The target is a Cupin 2 conserved barrel domain-containing protein from Pseudonocardiaceae: MFERHGFVFHPHASPSNGGSTQIALWTVEVPADAESERHQVDKEEVFHVLEGSVTINDVAAGAGDTVVVPPHLEFQLVGGPAKVLVATSVGITGLVGDQRITPPWAV

The starting binder is a nanobody: QVQLVESGGGLVQSGDSLRLSCTASGRISDFYAMGWYRQAPGKRRELVADIRRNGGTNYADSVKGRFTISRDNTKDTVYLQMNSLKPEDTAVYYCNAFGGKGFSDYWGKGTQVTVSS

Here is the predicted structure of the unmutated complex.
């Protein structure tokens, strides 16, 4: 479990969690005042909202909704409160110009 | 890569004040939040205080009224003013910057704060 300023990440599958080699899976609890910078990642991400509501890539999503963000598409996450299941490929990195950032909950 | 450097830790007596600083090698306004965590020996790292990009602040219950977080975006620095220090505040204090592009997560190396009776 990782906690950062009101966000809570619960890893379910990754190389460090159950030895998953291809799929990374986690649940994120999103606080009400969340607003990410617009960013892109190098793998497809699937966001499935379990509870509450959040805006992902300008799509308002509530419980039961799924939003798919393709690789290399800039998007933003806004709002909460929500609990969101996220699935992606192992090795996903965030892309900020030339800089690659690997989330700790996916390794 | 963003580096975070803490300063201002030390040994003080109960009732004293200290001010911690955390200077970033990048723009702190790019992060969703910056703040301070602490870890005492044998305990989990816990949130002490944070400041959000929109200016909102949060404090652990154990420090409310005694600690104040602030920032200076022109110096890319976050401060923690710690007043009325208690022995229970003894810990390594870590700066964290979170939620920039790609849900980035950066930590400083920590600064020791020790409060004696």
């Amino acid at each position: 479990m990782f906690e950062r300023h009101g966000f809570v990440f619960h890893p379910h599958a990754s190389p460090s969690n159950g030895g998953s080699t291809q799929i990374a899976l986690w649940t994120v609890e999103v606080p009400a005042d969340a607003e990410s910078e617009r960013h892109q990642v190098d793998k497809e991400e699937v966001f499935h909202v379990l509870e509450g509501s959040v805006t992902i890539n300008d799509v308002a999503a509530g419980a039961g909704d799924t939003v798919v963000v393709p690789p290399h598409l800039e998007f933003q996450l806004v709002g909460g409160p929500a609990k969101v299941l996220v699935a992606t490929s192992v090795g996903i990195t965030g892309l900020v110009g030339d800089q690659r950032i690997t989330p700790p909950w996916a390794v | 890569q963003v580096q975070l450097v803490e300063s201002g830790g030390g040994l003080v007596q109960s009732g004293d004040s200290l001010r911690l600083s955390c200077t970033a090698s990048g723009r702190i306004s790019d992060f969703y939040a910056m703040g301070w965590y602490r870890q005492a020996p044998g305990k989990r790292r816990e949130l002490v205080a944070d400041i959000r990009r929109n200016g909102g602040t949060n404090y652990a219950d154990s420090v409310k009224g005694r600690f104040t977080i602030s920032r200076d975006n022109t110096k890319d620095t976050v401060y923690l003013q710690m007043n009325s220090l208690k022995p229970e505040d003894t810990a390594v204090y870590y700066c964290n910057a979170f939620g920039g592009k790609g849900f980035s997560d950066y930590w400083g190396k920590g600064t020791q704060v020790t409060v004696s009776s």

The site includes a target strand and loop around R4, H5 and F7, an acidic loop bearing D33, E35 and E37, and a largely nonpolar surface around H39, V96 and P103. Numbering runs sequentially along each chain, not by an antibody scheme. However plausible they seem, all structures and binding effects here are computed, not measured.

## Design 1: R53Y and F98H

Q: Can the R53Y, F98H variant out-bind the starting nanobody?

A: No, it is predicted to fall short. In CDR2, R53 forms a salt bridge with target E37 and a hydrogen bond to the E35 backbone. In CDR3, F98 nestles against target R4, H5, F7, F9 and W105. The variant cannot be placed reliably, but losing the charge or putting polar histidine in an aromatic patch could be costly. The start remains the running best.

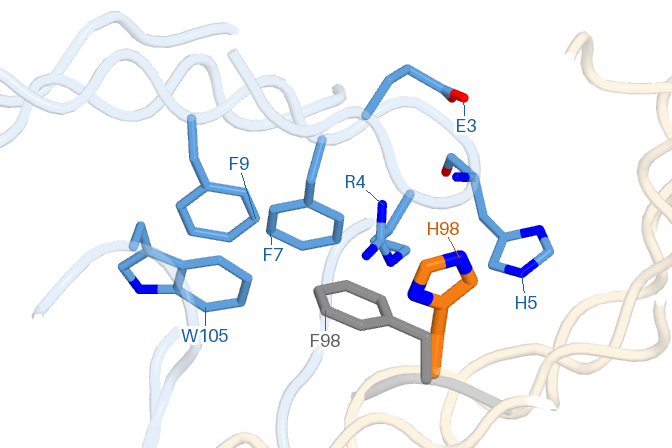
F98H is overlaid on the earlier pose near target H5, F7 and F9, with the old side chain gray, the new one orange and target residues blue. Throughout, dashed lines are the polar contacts of just the one model drawn; the text goes by what most predictions agree on, which may be fewer bonds.

## Design 2: D30R and F103L

Q: Would D30R with F103L disrupt binding?

A: No, the pair greatly enhances predicted binding. In CDR1, D30 sits near the like charge of target E37; arginine removes that repulsion, though it only grazes E37 and V96. In CDR3, F103 lies against target S36 and H39, whereas leucine meets H39, G94 and P103.

Binder G99 and S104 gain hydrogen bonds to target E37, while Y32 and R52 lose their polar links to target D33, and R53 its bridge to E37. Charge relief and a better-seated CDR3 may both contribute. Both substitutions carry forward.

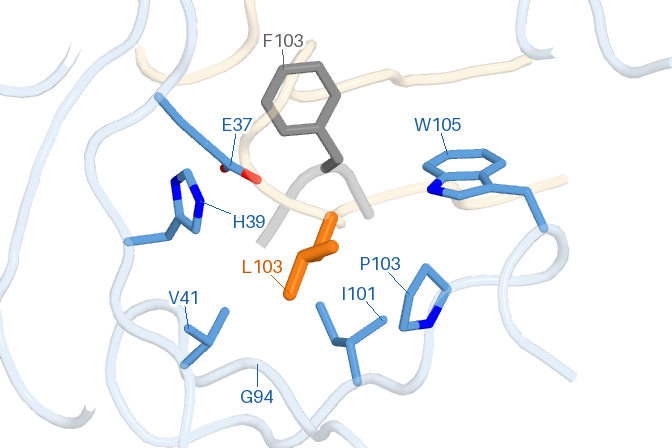
F103L is shown among target H39, G94 and P103.

## Design 3: R53K

Q: How does the R53K variant bind compared with the running best?

A: It is modelled to bind more tightly. In the running best, R53 engages target E35 by a salt bridge and a hydrogen bond to its backbone. Lysine simply rests against E35, but binder Y32 and R52 recover their links to target D33. Perhaps the slimmer cation lets its neighbours settle while still suiting the acidic loop. We keep K53.

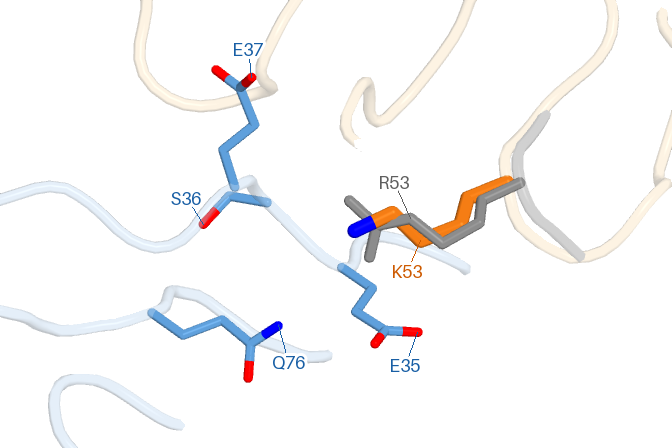
R53K is shown beside target E35, S36 and E37.

## Design 4: G102K

Q: Would you say G102K is predicted to improve on the running best?

A: No, it is a large step backward. G102 in CDR3 just brushes target F9, P103, P104 and W105. Lysine leans on W105, but binder F98 loses that same partner, and Y106 loses its hydrogen bond to target Q99. A long side chain here may displace the loop, and G102 stays.

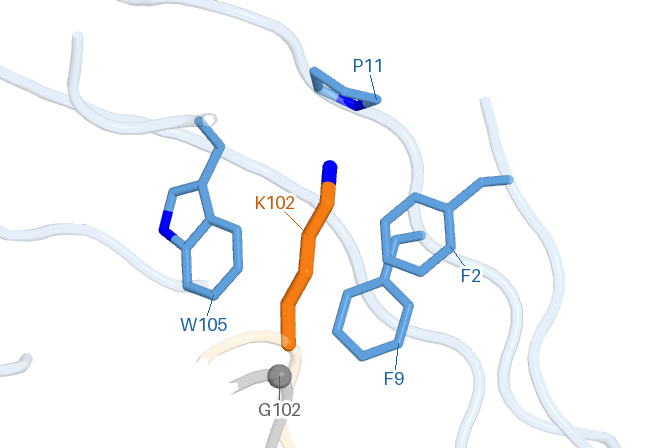
G102K is shown near target F9 and W105.

## Design 5: D50L and G99Y

Q: What do D50L and G99Y do to binding?

A: They sharply weaken predicted binding. D50 in CDR2 hydrogen-bonds to target H5, which a leucine side chain cannot do. G99 in CDR3 pairs backbone to backbone with target E37, where tyrosine may crowd the loop. With no dependable model of the complex, either could be responsible, and neither is kept.

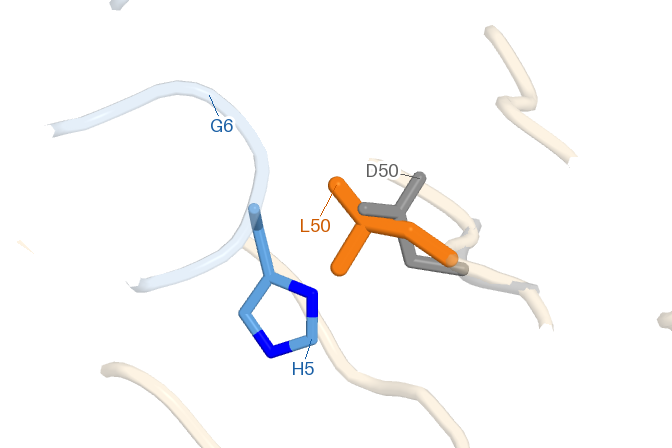
D50L is overlaid on the earlier pose beside target H5 and G6.

## Design 6: N96Q and L103K

Q: How does the N96Q, L103K variant compare with the running best in affinity?

A: Its computed affinity falls far short. N96 in CDR3 hydrogen-bonds to target H5, and L103 sits against target H39, G94 and P103. The new contacts are uncertain, but glutamine may overreach, and lysine brings charge to a mostly nonpolar surface. We drop both.

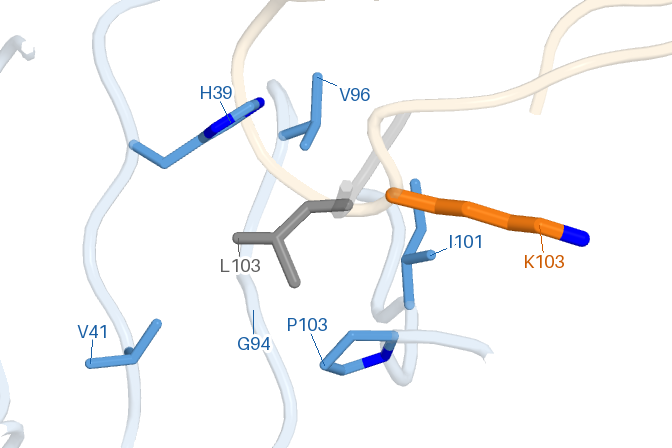
L103K is overlaid on the earlier pose among target H39, G94 and P103.

## Design 7: R30N and S104F

Q: Can the R30N, S104F variant out-bind the running best?

A: No, it trails far behind in the prediction. In the running best, R30 now forms a salt bridge with target E37, and S104 in CDR3 hydrogen-bonds to the same residue. Asparagine lacks the charge and phenylalanine the hydroxyl, so the hold on E37 probably suffers, although the variant's placement is unsure. R30 and S104 stay.

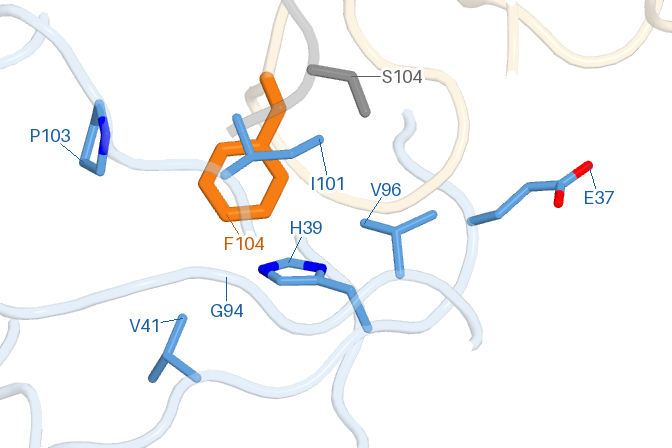
S104F is shown with target E37, H39 and V96.

## Design 8: F31W and F98Y

Q: Would F31W with F98Y disrupt binding?

A: Yes, predicted binding is severely disrupted. F31 in CDR1 only skims target E37, while F98 occupies the patch around target F7 and F9. Tryptophan adds bulk, and tyrosine adds a hydroxyl that may be costly to bury. No trustworthy arrangement emerges to distinguish these explanations, and both substitutions are discarded.

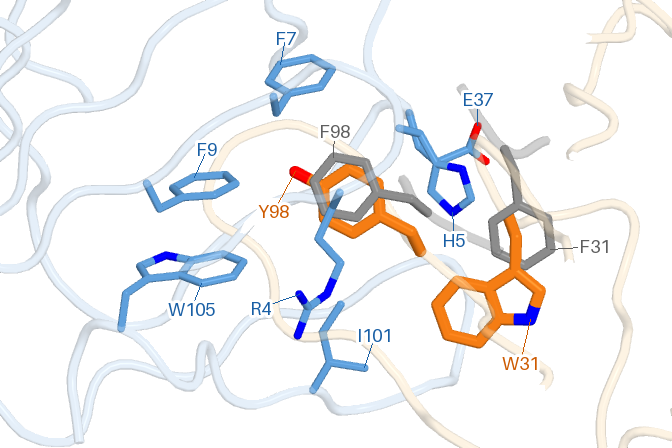
F98Y and F31W are shown with target H5, F7, F9 and E37.

## Design 9: L103R and Y106R

Q: How would you describe the binding of the L103R, Y106R variant beside the running best?

A: It is expected to bind far more weakly. In CDR3, L103 supplies nonpolar contact around target H39 and P103, and Y106 hydrogen-bonds to target Q99. Arginines may suit these uncharged partners poorly, though the modelling yields no firm geometry. The running best stands.

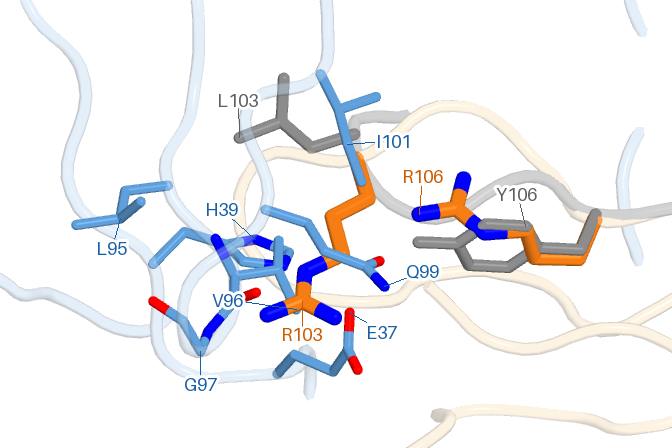
L103R and Y106R are overlaid on the earlier pose near target H39, V96 and Q99.

## Design 10: D105H and Y106G

Q: Is D105H with Y106G predicted to be an improvement?

A: No, it is a major setback. D105 in CDR3 forms a salt bridge with target R4, and histidine gives up the necessary negative charge. Glycine removes the side chain of Y106, the partner of target Q99, and may loosen the loop. Both are inferences, since the variant has no reliable bound structure. Neither substitution survives.

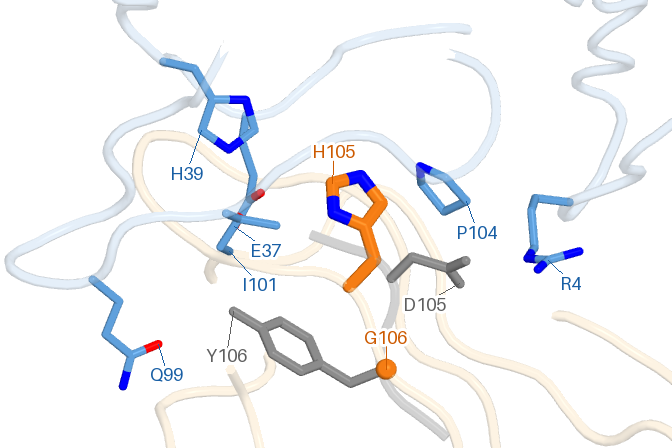
D105H and Y106G are overlaid on the earlier pose near target R4 and Q99.

## Design 11: G99N and L103W

Q: What do G99N and L103W do to binding?

A: They weaken modelled binding greatly. N99 retains the backbone bond to target E37 and adds packing there. W103 hydrogen-bonds to target H39 and extends its reach to V41, E45, I92, T93 and I101. Binder K53 gains a salt bridge with target E35, while S104 loses its bond to E37.

These contacts, mostly gains, do not explain so large a decline. A broader footprint need not mean a better fit, and we keep G99 and L103.

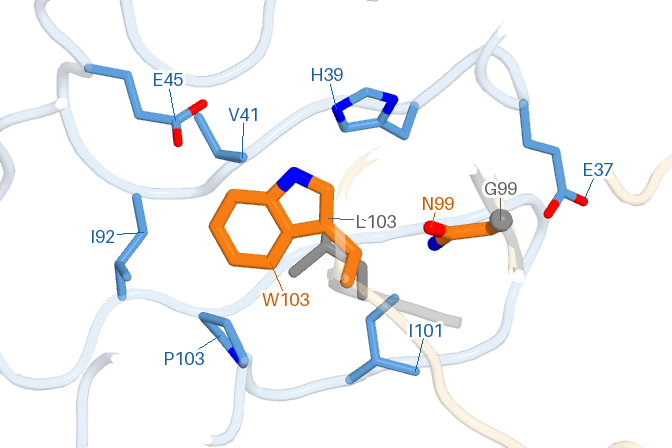
L103W and G99N are shown among target E37, H39, V41 and I92.

## Design 12: R52S and S104Y

Q: How does the affinity of the R52S, S104Y variant compare with the running best?

A: It is predicted to fall far below it. R52 in CDR2 hydrogen-bonds to the target H5 backbone and pairs with D33, a span that short, neutral serine is unlikely to cover. Tyrosine at 104 keeps a hydroxyl but carries it much farther out, perhaps past target E37. The new contacts cannot be established, and both substitutions are set aside.

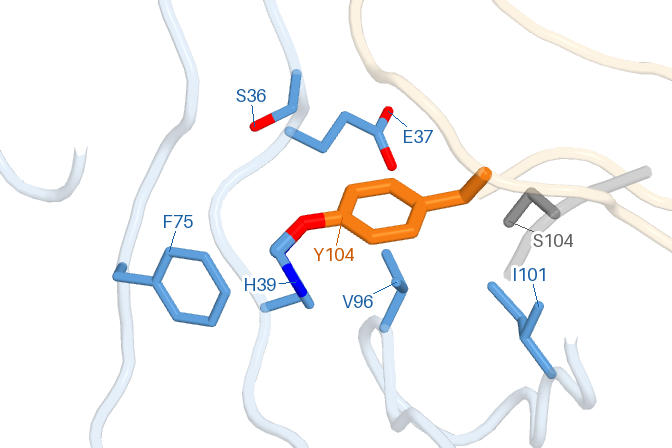
S104Y is shown near target S36, E37 and H39.

## Design 13: Y32A and K101L

Q: Can the Y32A, K101L variant out-bind the running best?

A: Yes, the prediction is that it can. Y32 in CDR1 touches target F7 and D33 through E35, hydrogen-bonding to D33; alanine retains only F7. In CDR3, K101 lies against target H39 and F75, and leucine adds S36 and L77.

Binder R52 trades its bridge to target D33 for contact with P31, K53 bonds to the target S36 backbone, and F98 exchanges target W105 for F2. Leucine plausibly suits its greasy surroundings, and alanine may make room, but we cannot credit either alone. Both carry forward.

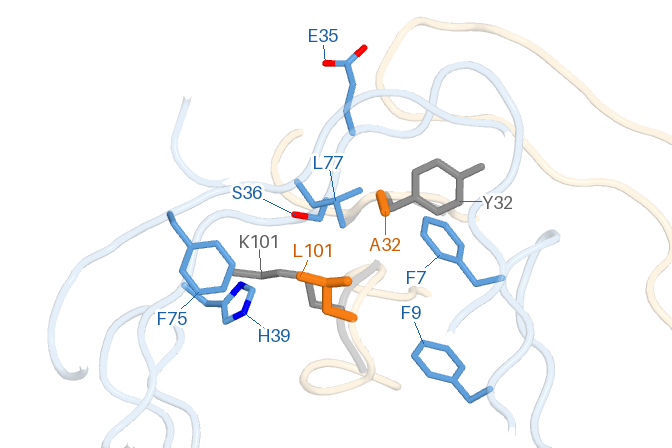
K101L and Y32A are shown with target F7, H39, F75 and L77.

## Design 14: G99Y

Q: Would G99Y on its own disrupt binding?

A: Yes, computed binding is badly disrupted. Tyrosine preserves the backbone bond to target E37 and presses against E37, V96 and I101. Elsewhere, however, binder A32, R52 and F98 lose target F7, P31 and F2, respectively. The ring may lever the nanobody away from those partners. G99 stays.

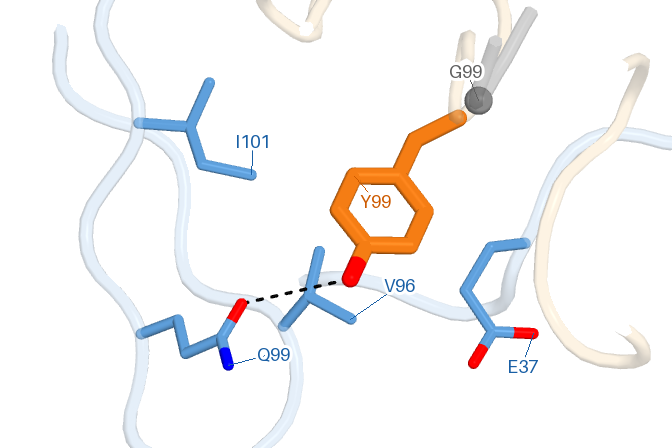
G99Y is shown beside target E37, V96 and I101.

## Design 15: G99L

Q: How does the G99L variant bind relative to the running best?

A: It is predicted to bind much more weakly, and is not kept. Its position on the target is too uncertain to tell whether the backbone bond to target E37 survives. Tyrosine and leucine each fare poorly alone, as asparagine does in a pair, suggesting that this close approach needs glycine's small size or backbone freedom.

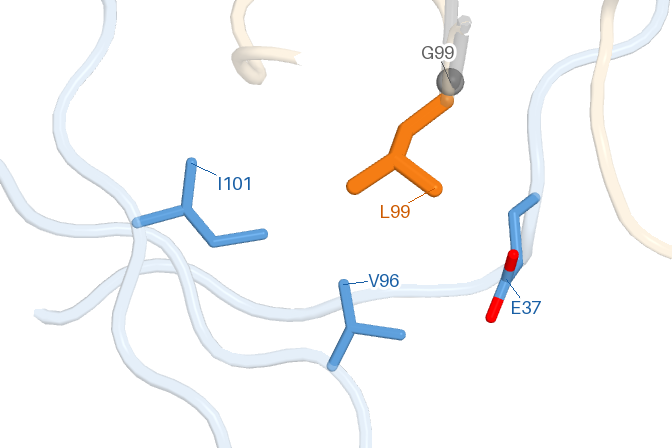
G99L is shown with target E37, V96 and I101.

## Design 16: A32F and D50K

Q: Would you expect A32F with D50K to improve on the running best?

A: No, it is a large predicted step backward. A32 touches target F7, and D50 hydrogen-bonds to target H5. Phenylalanine restores bulk, while lysine reverses the charge beside H5. No convincing complex emerges; since earlier designs accommodate tyrosine at 32, D50K is the likelier cause, though it is not isolated. Neither is kept.

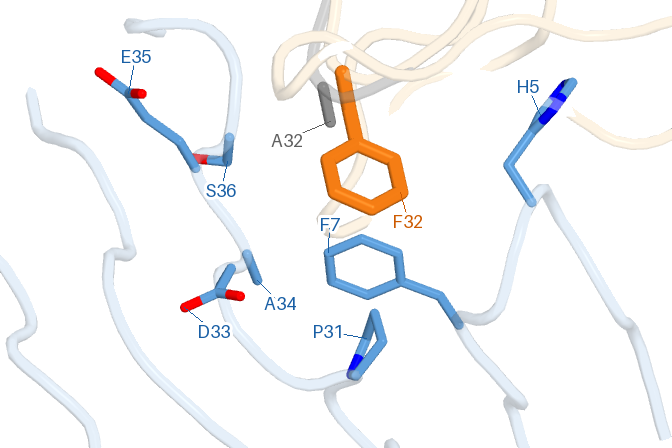
A32F is shown near target F7, P31 and D33.

## What the target asks of a binder

The overall best is design 13, carrying D30R, Y32A, R53K, K101L and F103L. It is predicted to bind far better than the start, with a confidently modelled interface.

Its sequence is: QVQLVESGGGLVQSGDSLRLSCTASGRISRFAAMGWYRQAPGKRRELVADIRKNGGTNYADSVKGRFTISRDNTKDTVYLQMNSLKPEDTAVYYCNAFGGLGLSDYWGKGTQVTVSS

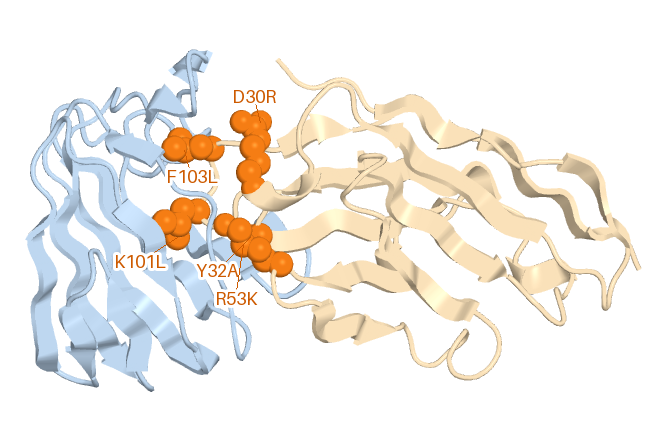
The whole final complex is shown with the target pale blue, the binder pale orange and side chains that differ from the start as orange spheres.

The predictions favor a binder that surrounds target H5 with polar partners, here Y37, D50, R52 and N96, and sets F98 into the neighbouring aromatic patch. Along the target's acidic loop, they favor positive R30 and K53, with small S104 and the G99 backbone holding target E37. Leucines at binder 101 and 103 suit the nonpolar surfaces flanking target H39, and alanine suffices at 32 alongside L101. Binder D105 supplies the countercharge for target R4, and Y106 a hydrogen bond for target Q99.

The clearest things to avoid are a side chain at 99 and lysine at 102. Paired substitutions also argue, less directly, against negative charge at 30, charge or great bulk at 103, aromatic rings at 104, more polar rings at 98, and disturbing the partners of target H5.